# Designing a minibinder for a bacterial multi-ubiquitin domain-containing protein

The target, a bacterial multi-ubiquitin domain-containing protein: MSPEDKPSKPEKPDNPSRYEIIVNGQVQEVPSATVTFEQIVALAFPEHSSNTDLTFVITYRKAHSPKEGSLAEGGSVEVKHRGTIINVTFTRRS

The starting binder: MTPEERRIDRELRRRVARAENIYVYEAGGDSNKYIDSPAGKAALRDFAAASQALNDFLEEVLRKQ

Predicted complex (target, then binder):
Amino acid sequence: MSPEDKPSKPEKPDNPSRYEIIVNGQVQEVPSATVTFEQIVALAFPEHSSNTDLTFVITYRKAHSPKEGSLAEGGSVEVKHRGTIINVTFTRRS
Amino acid sequence: MTPEERRIDRELRRRVARAENIYVYEAGGDSNKYIDSPAGKAALRDFAAASQALNDFLEEVLRKQ
Repeated sequence: MSPEDKPSKPEKPDNPSRYEIIVNGQVQEVPSATVTFEQIVALAFPEHSSNTDLTFVITYRKAHSPKEGSLAEGGSVEVKHRGTIINVTFTRRS
Repeated sequence: MTPEERRIDRELRRRVARAENIYVYEAGGDSNKYIDSPAGKAALRDFAAASQALNDFLEEVLRKQ
């Protein structure tokens, strides 16, 4: 019987920056300041993110420059390290 | 959406906006300190609850169509 190889020590992941955002009132963690429309939809509505019958509406506040606005499909928002607020909702595509 | 569903939608969206605005104004320029405070956690809970109520309603409307 061969013993299982084990690593000499686990590598701790390097995590030089983590960003905490608020999506629909829930704290979420993302690895980059640039957060895409698609990432936000997946965070807020993982069960609907591939539903082509829906249109998602995203607004943000307390972001980088610009501090607030709307996020269009295919776009991204630059978030602060903590406290950027994102609202996501959906409607049926007309 | 029926007229009654439009009224409920409008009220639920108003509640979300109110909860978000309370959090934003209470946090002010020191979001890091506020988000960890008991008041900040309570305001986020209310924001999340309002958002969930709207989304539950929208899910129900979607299911009917």

All structures and effects on binding described here come from computational prediction, not laboratory measurement.

## The binder's C-terminal end

The first design makes Q65N at the binder's last residue, where glutamine hydrogen-bonds to target R92. Predicted binding holds steady. The shorter asparagine only grazes R92, so this terminal bond seems dispensable. The starting design stays the running best.

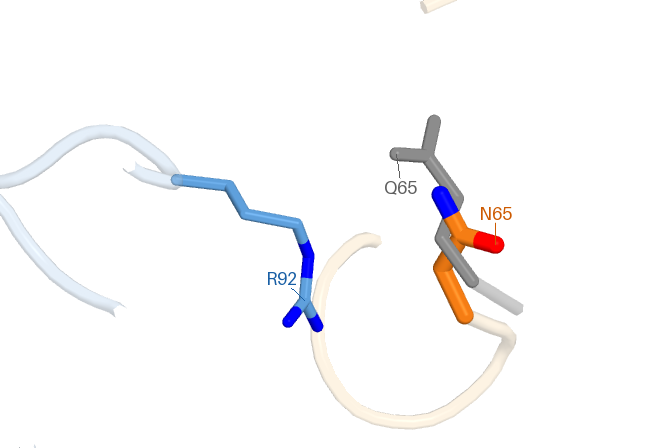
Q65N beside target R92, with the old side chain gray, the new one orange and target residues blue. Dashes in these pictures mark polar contacts in a single prediction; a bond that most other predictions lack is treated as absent in the text.

E59Q alters a helix 2 glutamate that hydrogen-bonds to target H48 and rests against H48 and F90. The model finds the interface about as strong as before. Glutamine keeps only the F90 contact, suggesting that the H48 bond adds little. The mutation is not kept.

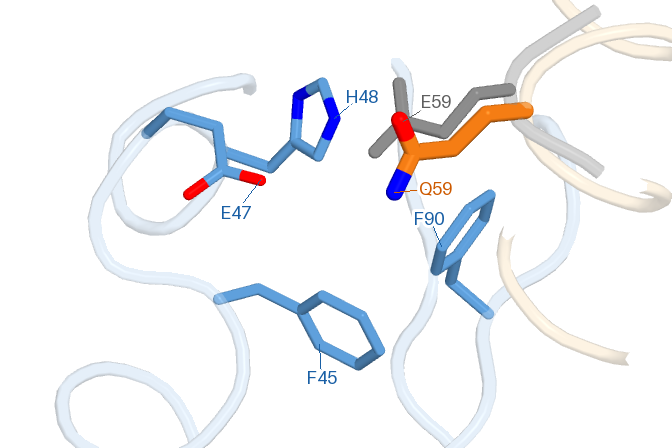
E59Q with target F45, E47, H48 and F90.

## The connecting loop and early helix 2

L44E replaces a helix 2 leucine lying against target I22 and G25. In the running best, it seems unfavorable to predicted binding. The glutamate pairs with target K62 instead, the binder shifts, and its E20 loses target I85 and N87. A new salt bridge apparently cannot make up for the lost nonpolar packing.

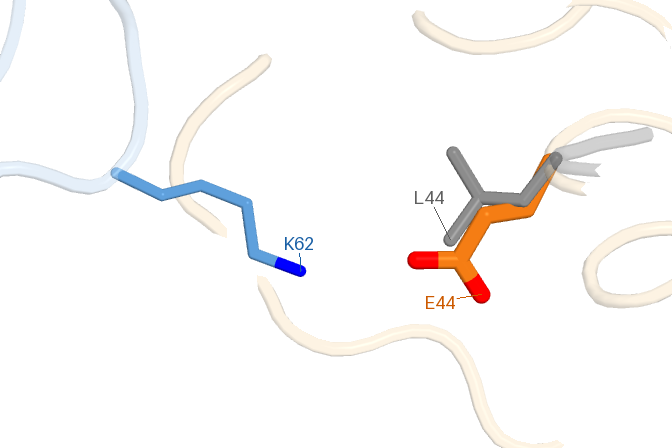
L44E and target K62, with the old binder laid onto the new pose.

D36E lengthens a loop aspartate that forms a salt bridge with target R82. Taken alone, this variant is expected to bind about as tightly as the running best. Glutamate preserves the bridge and leans against R82, though binder N32 loses its backbone bond there. Either acid seems to serve, and D36 stays.

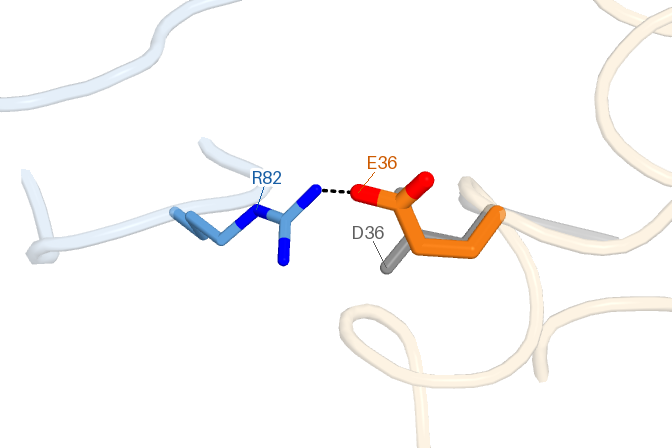
D36E beside target R82.

## Helix 2 beside target T89 and F90

L58V shrinks a leucine that sits against target F90. Predicted affinity is neither gained nor lost. Valine still reaches the ring, and binder N55 and L62 now touch it too, perhaps compensating for the smaller side chain. The running best is unchanged.

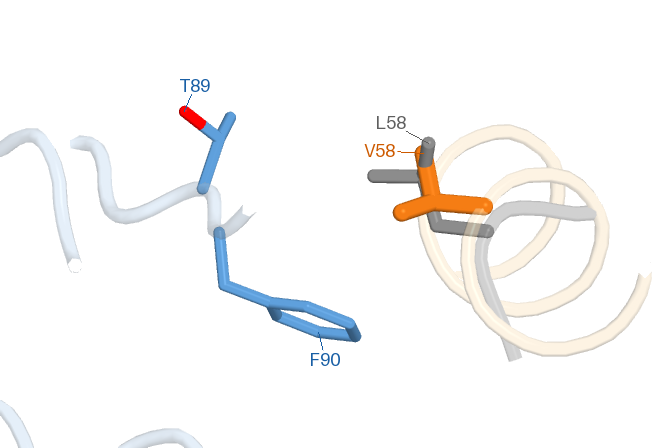
L58V with target T89 and F90.

L54T changes a binder leucine that only brushes target T89. Binding drops, according to the model. Threonine makes no lasting target contact, and binder E59 leaves target F90. So slight an original contact hardly explains the loss; threonine's poorer fit in helices may matter more.

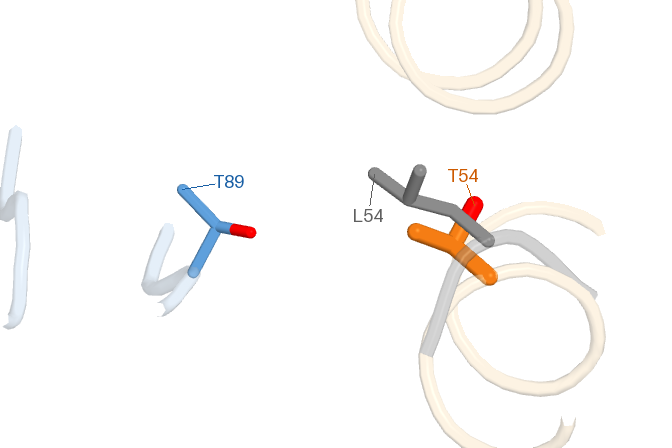
L54T near target T89.

## Both helices against the target's strands

Y23Q/I35A/A48P changes three binder residues: Y23 in helix 1 touches target I22 and I85, I35 in the loop touches I22, and A48 in helix 2 touches G25. The model says the interface weakens greatly, and it cannot place the binder reliably. Lost nonpolar surface and a helix-breaking proline are both plausible causes, but cannot be separated.

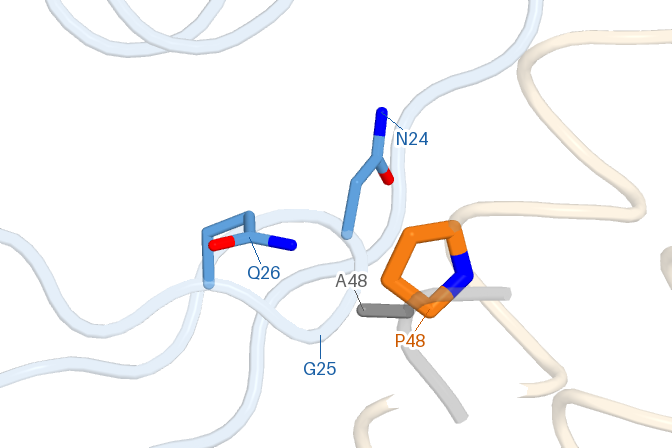
A48P with target N24, G25 and Q26.

Next comes E20P/E59L/L62R. Binder E20 forms a salt bridge with target R61, hydrogen-bonds to N87 and touches I85. Binder E59 meets target H48 and F90, while L62 contacts target L54 and R92. The combination seems highly unfavorable to predicted binding, and no dependable complex emerges. Proline could disrupt helix 1 and arginine could repel target R92, though neither is tested alone.

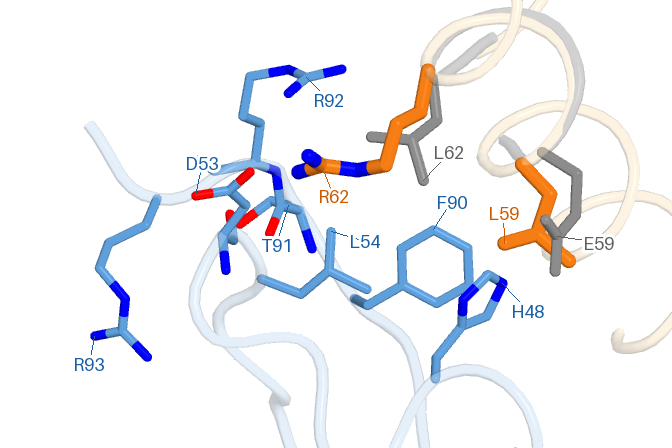
L62R and E59L laid onto the earlier pose, with target residues including H48, L54, F90 and R92.

L58P returns to the leucine against target F90. Alone, this variant is predicted to bind far less tightly than the running best. Proline holds no stable target contact, and distant contacts from binder V24, G28 and I35 disappear. Since valine is tolerated here, a distorted helix is a likelier cause than reduced size.

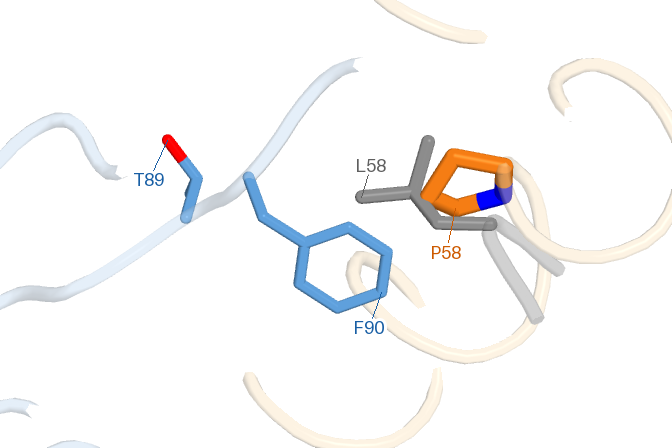
L58P with target T89 and F90.

F47R replaces the helix 2 phenylalanine nestled among target I22, N24, G25, I85 and N87. As a result, much predicted affinity is lost. Arginine touches G25 and hydrogen-bonds to N87 but leaves both isoleucines, and binder N21 loses its bond to target R61. A charged group probably suits this largely nonpolar patch poorly.

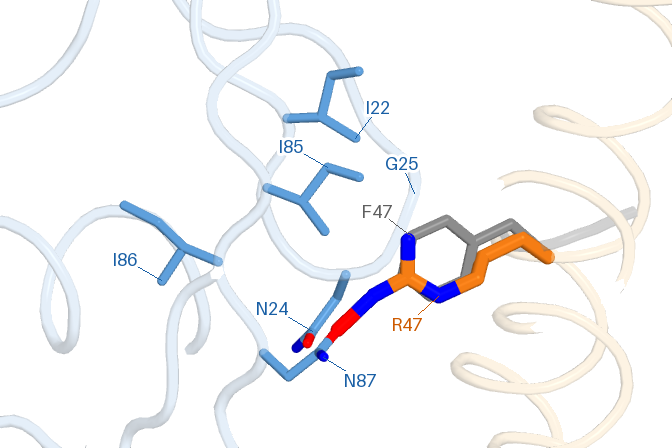
F47R with target residues including I22, G25, I85 and N87.

E59L now tests by itself the replacement of the glutamate beside target H48 and F90. Modelled binding stays level, and the mutation is not kept. Leucine touches both rings without the hydrogen bond. As with glutamine, the charge seems optional, which points to the other mutations as the trouble in E20P/E59L/L62R.

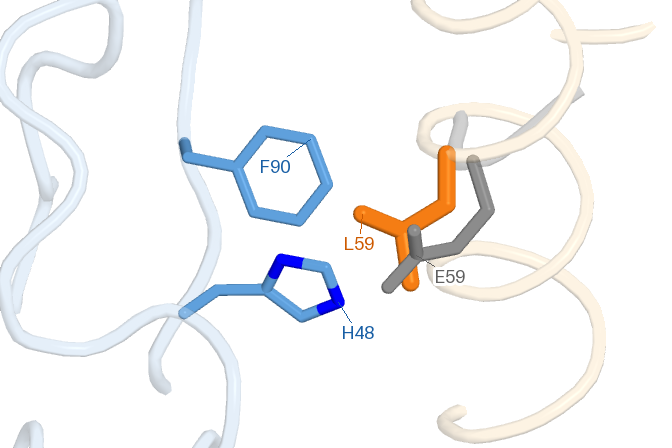
E59L with target H48 and F90.

E20Y/F47R/E59L removes the binder's salt bridge to target R61, its ring against I22 and I85, and its hydrogen bond to H48. The model says the interface is much weaker and offers no trustworthy placement. F47R is very damaging alone and could account for this, leaving the effect of E20Y unknown.

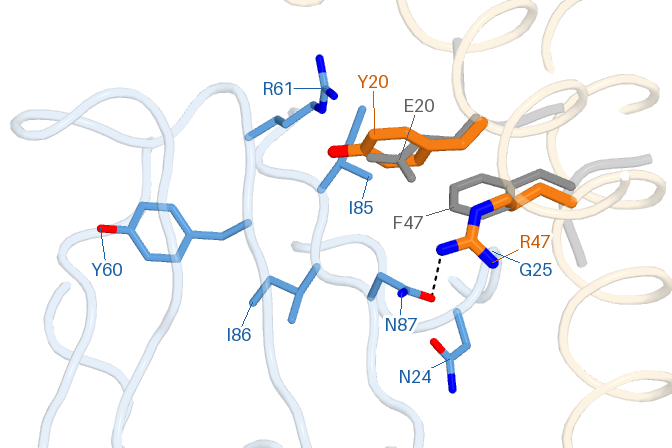
F47R and E20Y with target residues including G25, R61, I85 and N87.

## The middle of helix 2

F47M again replaces the ring lying among target I22, N24, G25, I85 and N87. It seems favorable to predicted binding, and this design becomes the running best. Methionine touches just I22 and G25, while binder I35 moves from target I22 to R82. Unlike arginine, it keeps the patch nonpolar, though the contacts do not explain why it beats phenylalanine.

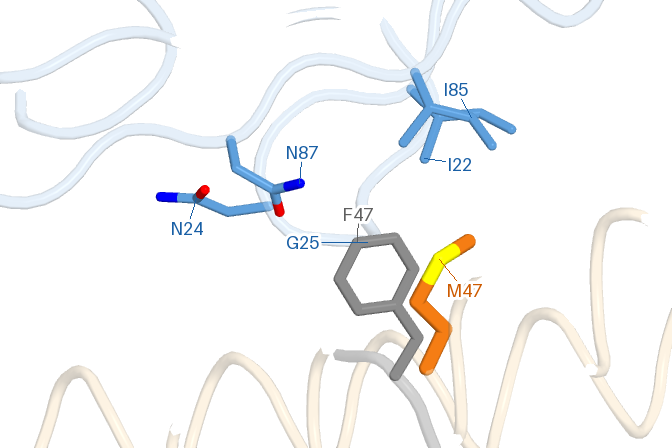
F47M with target I22, N24, G25, I85 and N87.

N55S shortens an asparagine resting against target F45. Taken alone, the variant may well bind less tightly than the running best, the model suggests. Serine only skims target Q26, the binder repositions, and its D36 loses the salt bridge to target R82. In this background, the smaller residue may not hold helix 2 in place.

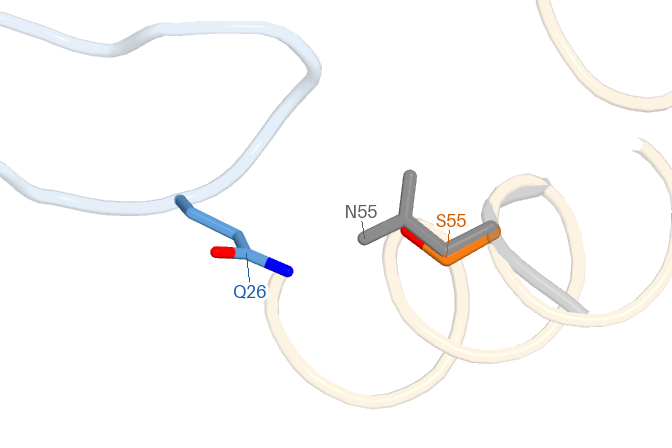
N55S and target Q26, with the old binder laid onto the new pose.

G40A/M47F/N55S changes a helix 2 glycine with no regular target contact, the methionine against target I22 and G25, and the asparagine against F45. Predicted affinity is gained, and all three mutations carry forward in the new running best. Binder F47 adds target I85 to I22 and G25, S55 now stays against F45, and A40 remains clear of the target. Alanine may steady the helix, but no design isolates it. The contrast with N55S alone shows how much a mutation's effect can depend on its company.

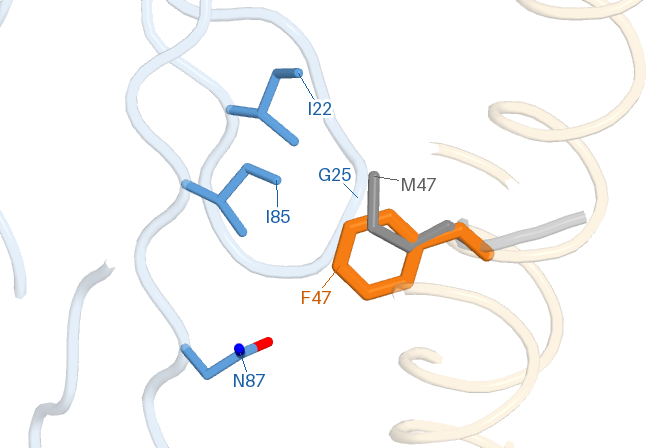
M47F with target I22, G25, I85 and N87.

## Along the length of the interface

D36N/L44F/L58F alters the binder's salt bridge to target R82, its leucine against I22 and G25, and its leucine now against T89 and F90. Binding falls sharply in the model, which finds no convincing arrangement. The lost charge or crowding by either new ring could be responsible.

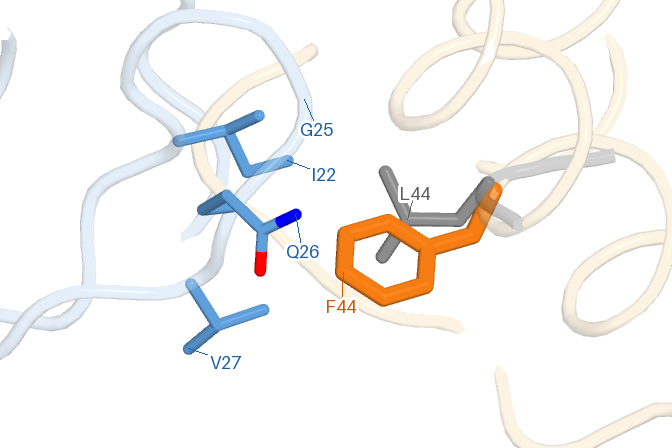
L44F laid onto the earlier pose, with target I22, G25, Q26 and V27.

S55Y enlarges the serine beside target F45. The model says this greatly weakens the interface. Tyrosine still touches F45, but binder R13 loses target T89, and N32 loses its bonds to K62 and R82. The bulky ring may pry the binder out of place where asparagine or serine can fit.

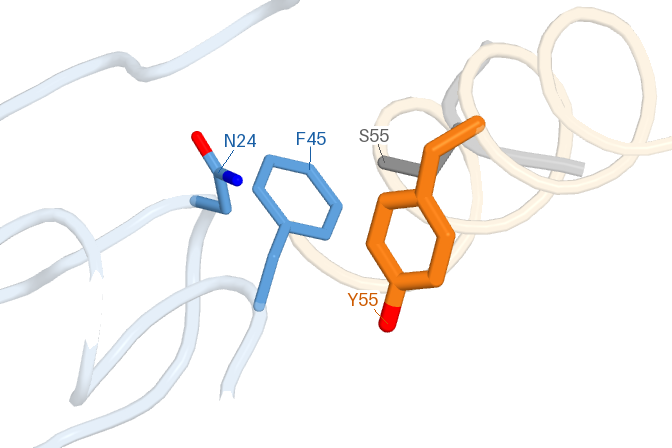
S55Y with target N24 and F45.

E20Q/N32M/Q65R changes the glutamate paired with target R61, the loop asparagine bonded to K62 and the R82 backbone, and the glutamine bonded to R92. The set seems unfavorable to predicted binding. Binder Q20 keeps hydrogen bonds to target R61 and N87 but loses the salt bridge, M32 merely touches G83, and R65 scarcely reaches R92. Weaker polar pairing is a plausible cause, with no single mutation to blame.

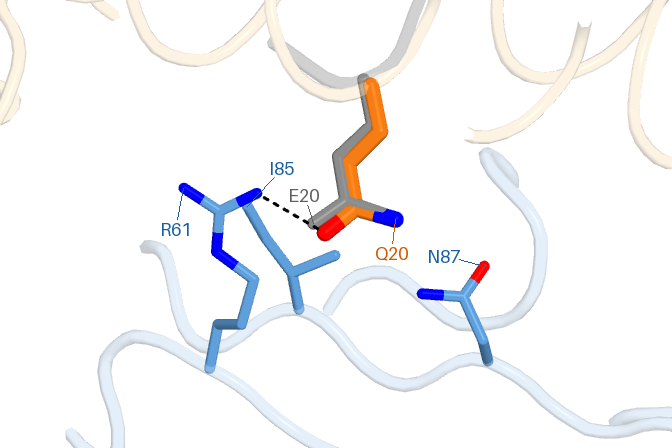
E20Q with target R61, I85 and N87.

V24F/L44V/S55H replaces a helix 1 valine against target K62, the leucine against I22 and G25, and the serine against F45. This variant is expected to bind far less tightly than the running best. The binder settles differently: F24 meets target I22 and G83, V44 loses its hold, and H55 only brushes target Q26 and A44. Two larger side chains and a shorter one may together spoil the fit.

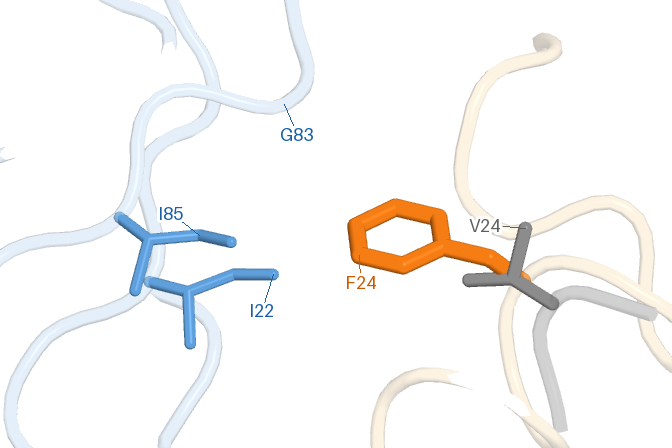
V24F with target I22, G83 and I85, the old binder laid onto the new pose.

## What the target wants

The best design overall comes from G40A/M47F/N55S and differs from the start only by G40A/N55S. It is predicted to bind far better than the starting design, with a confidently modelled interface.

Its sequence: MTPEERRIDRELRRRVARAENIYVYEAGGDSNKYIDSPAAKAALRDFAAASQALSDFLEEVLRKQ

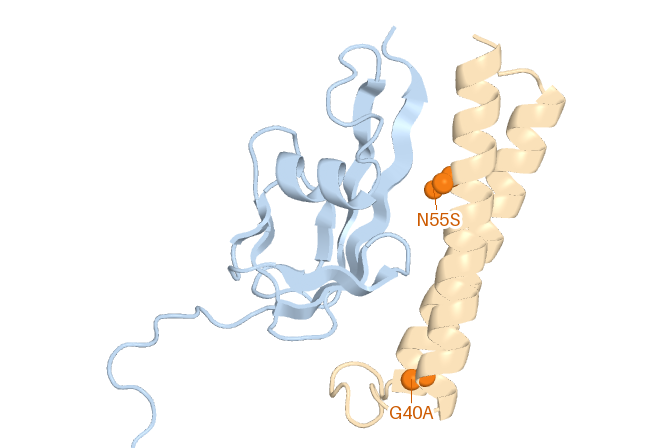
The final complex, with the target pale blue, the binder pale orange and side chains that differ from the start as orange spheres.

The predictions favor nonpolar cover for target I22, G25 and I85, supplied by binder Y23, L44, F47 and A48. Methionine also suits position 47. Farther along, binder L58 and L62 cover target F90, with valine tolerated at 58. Beside target F45, position 55 does best with a small residue: asparagine, or serine alongside A40 and F47.

The favored design also meets the target's basic residues with acidic and polar ones: E20 and N21 at R61, N32 at K62, and D36 at R82, where glutamate serves equally. Binder positions 59 and 65 appear more forgiving.

The predictions argue against charge at binder positions 44 and 47, a bulky ring at 55, threonine at 54 and proline within the helices. They also caution against trading nonpolar packing for a new salt bridge or hydrogen bond.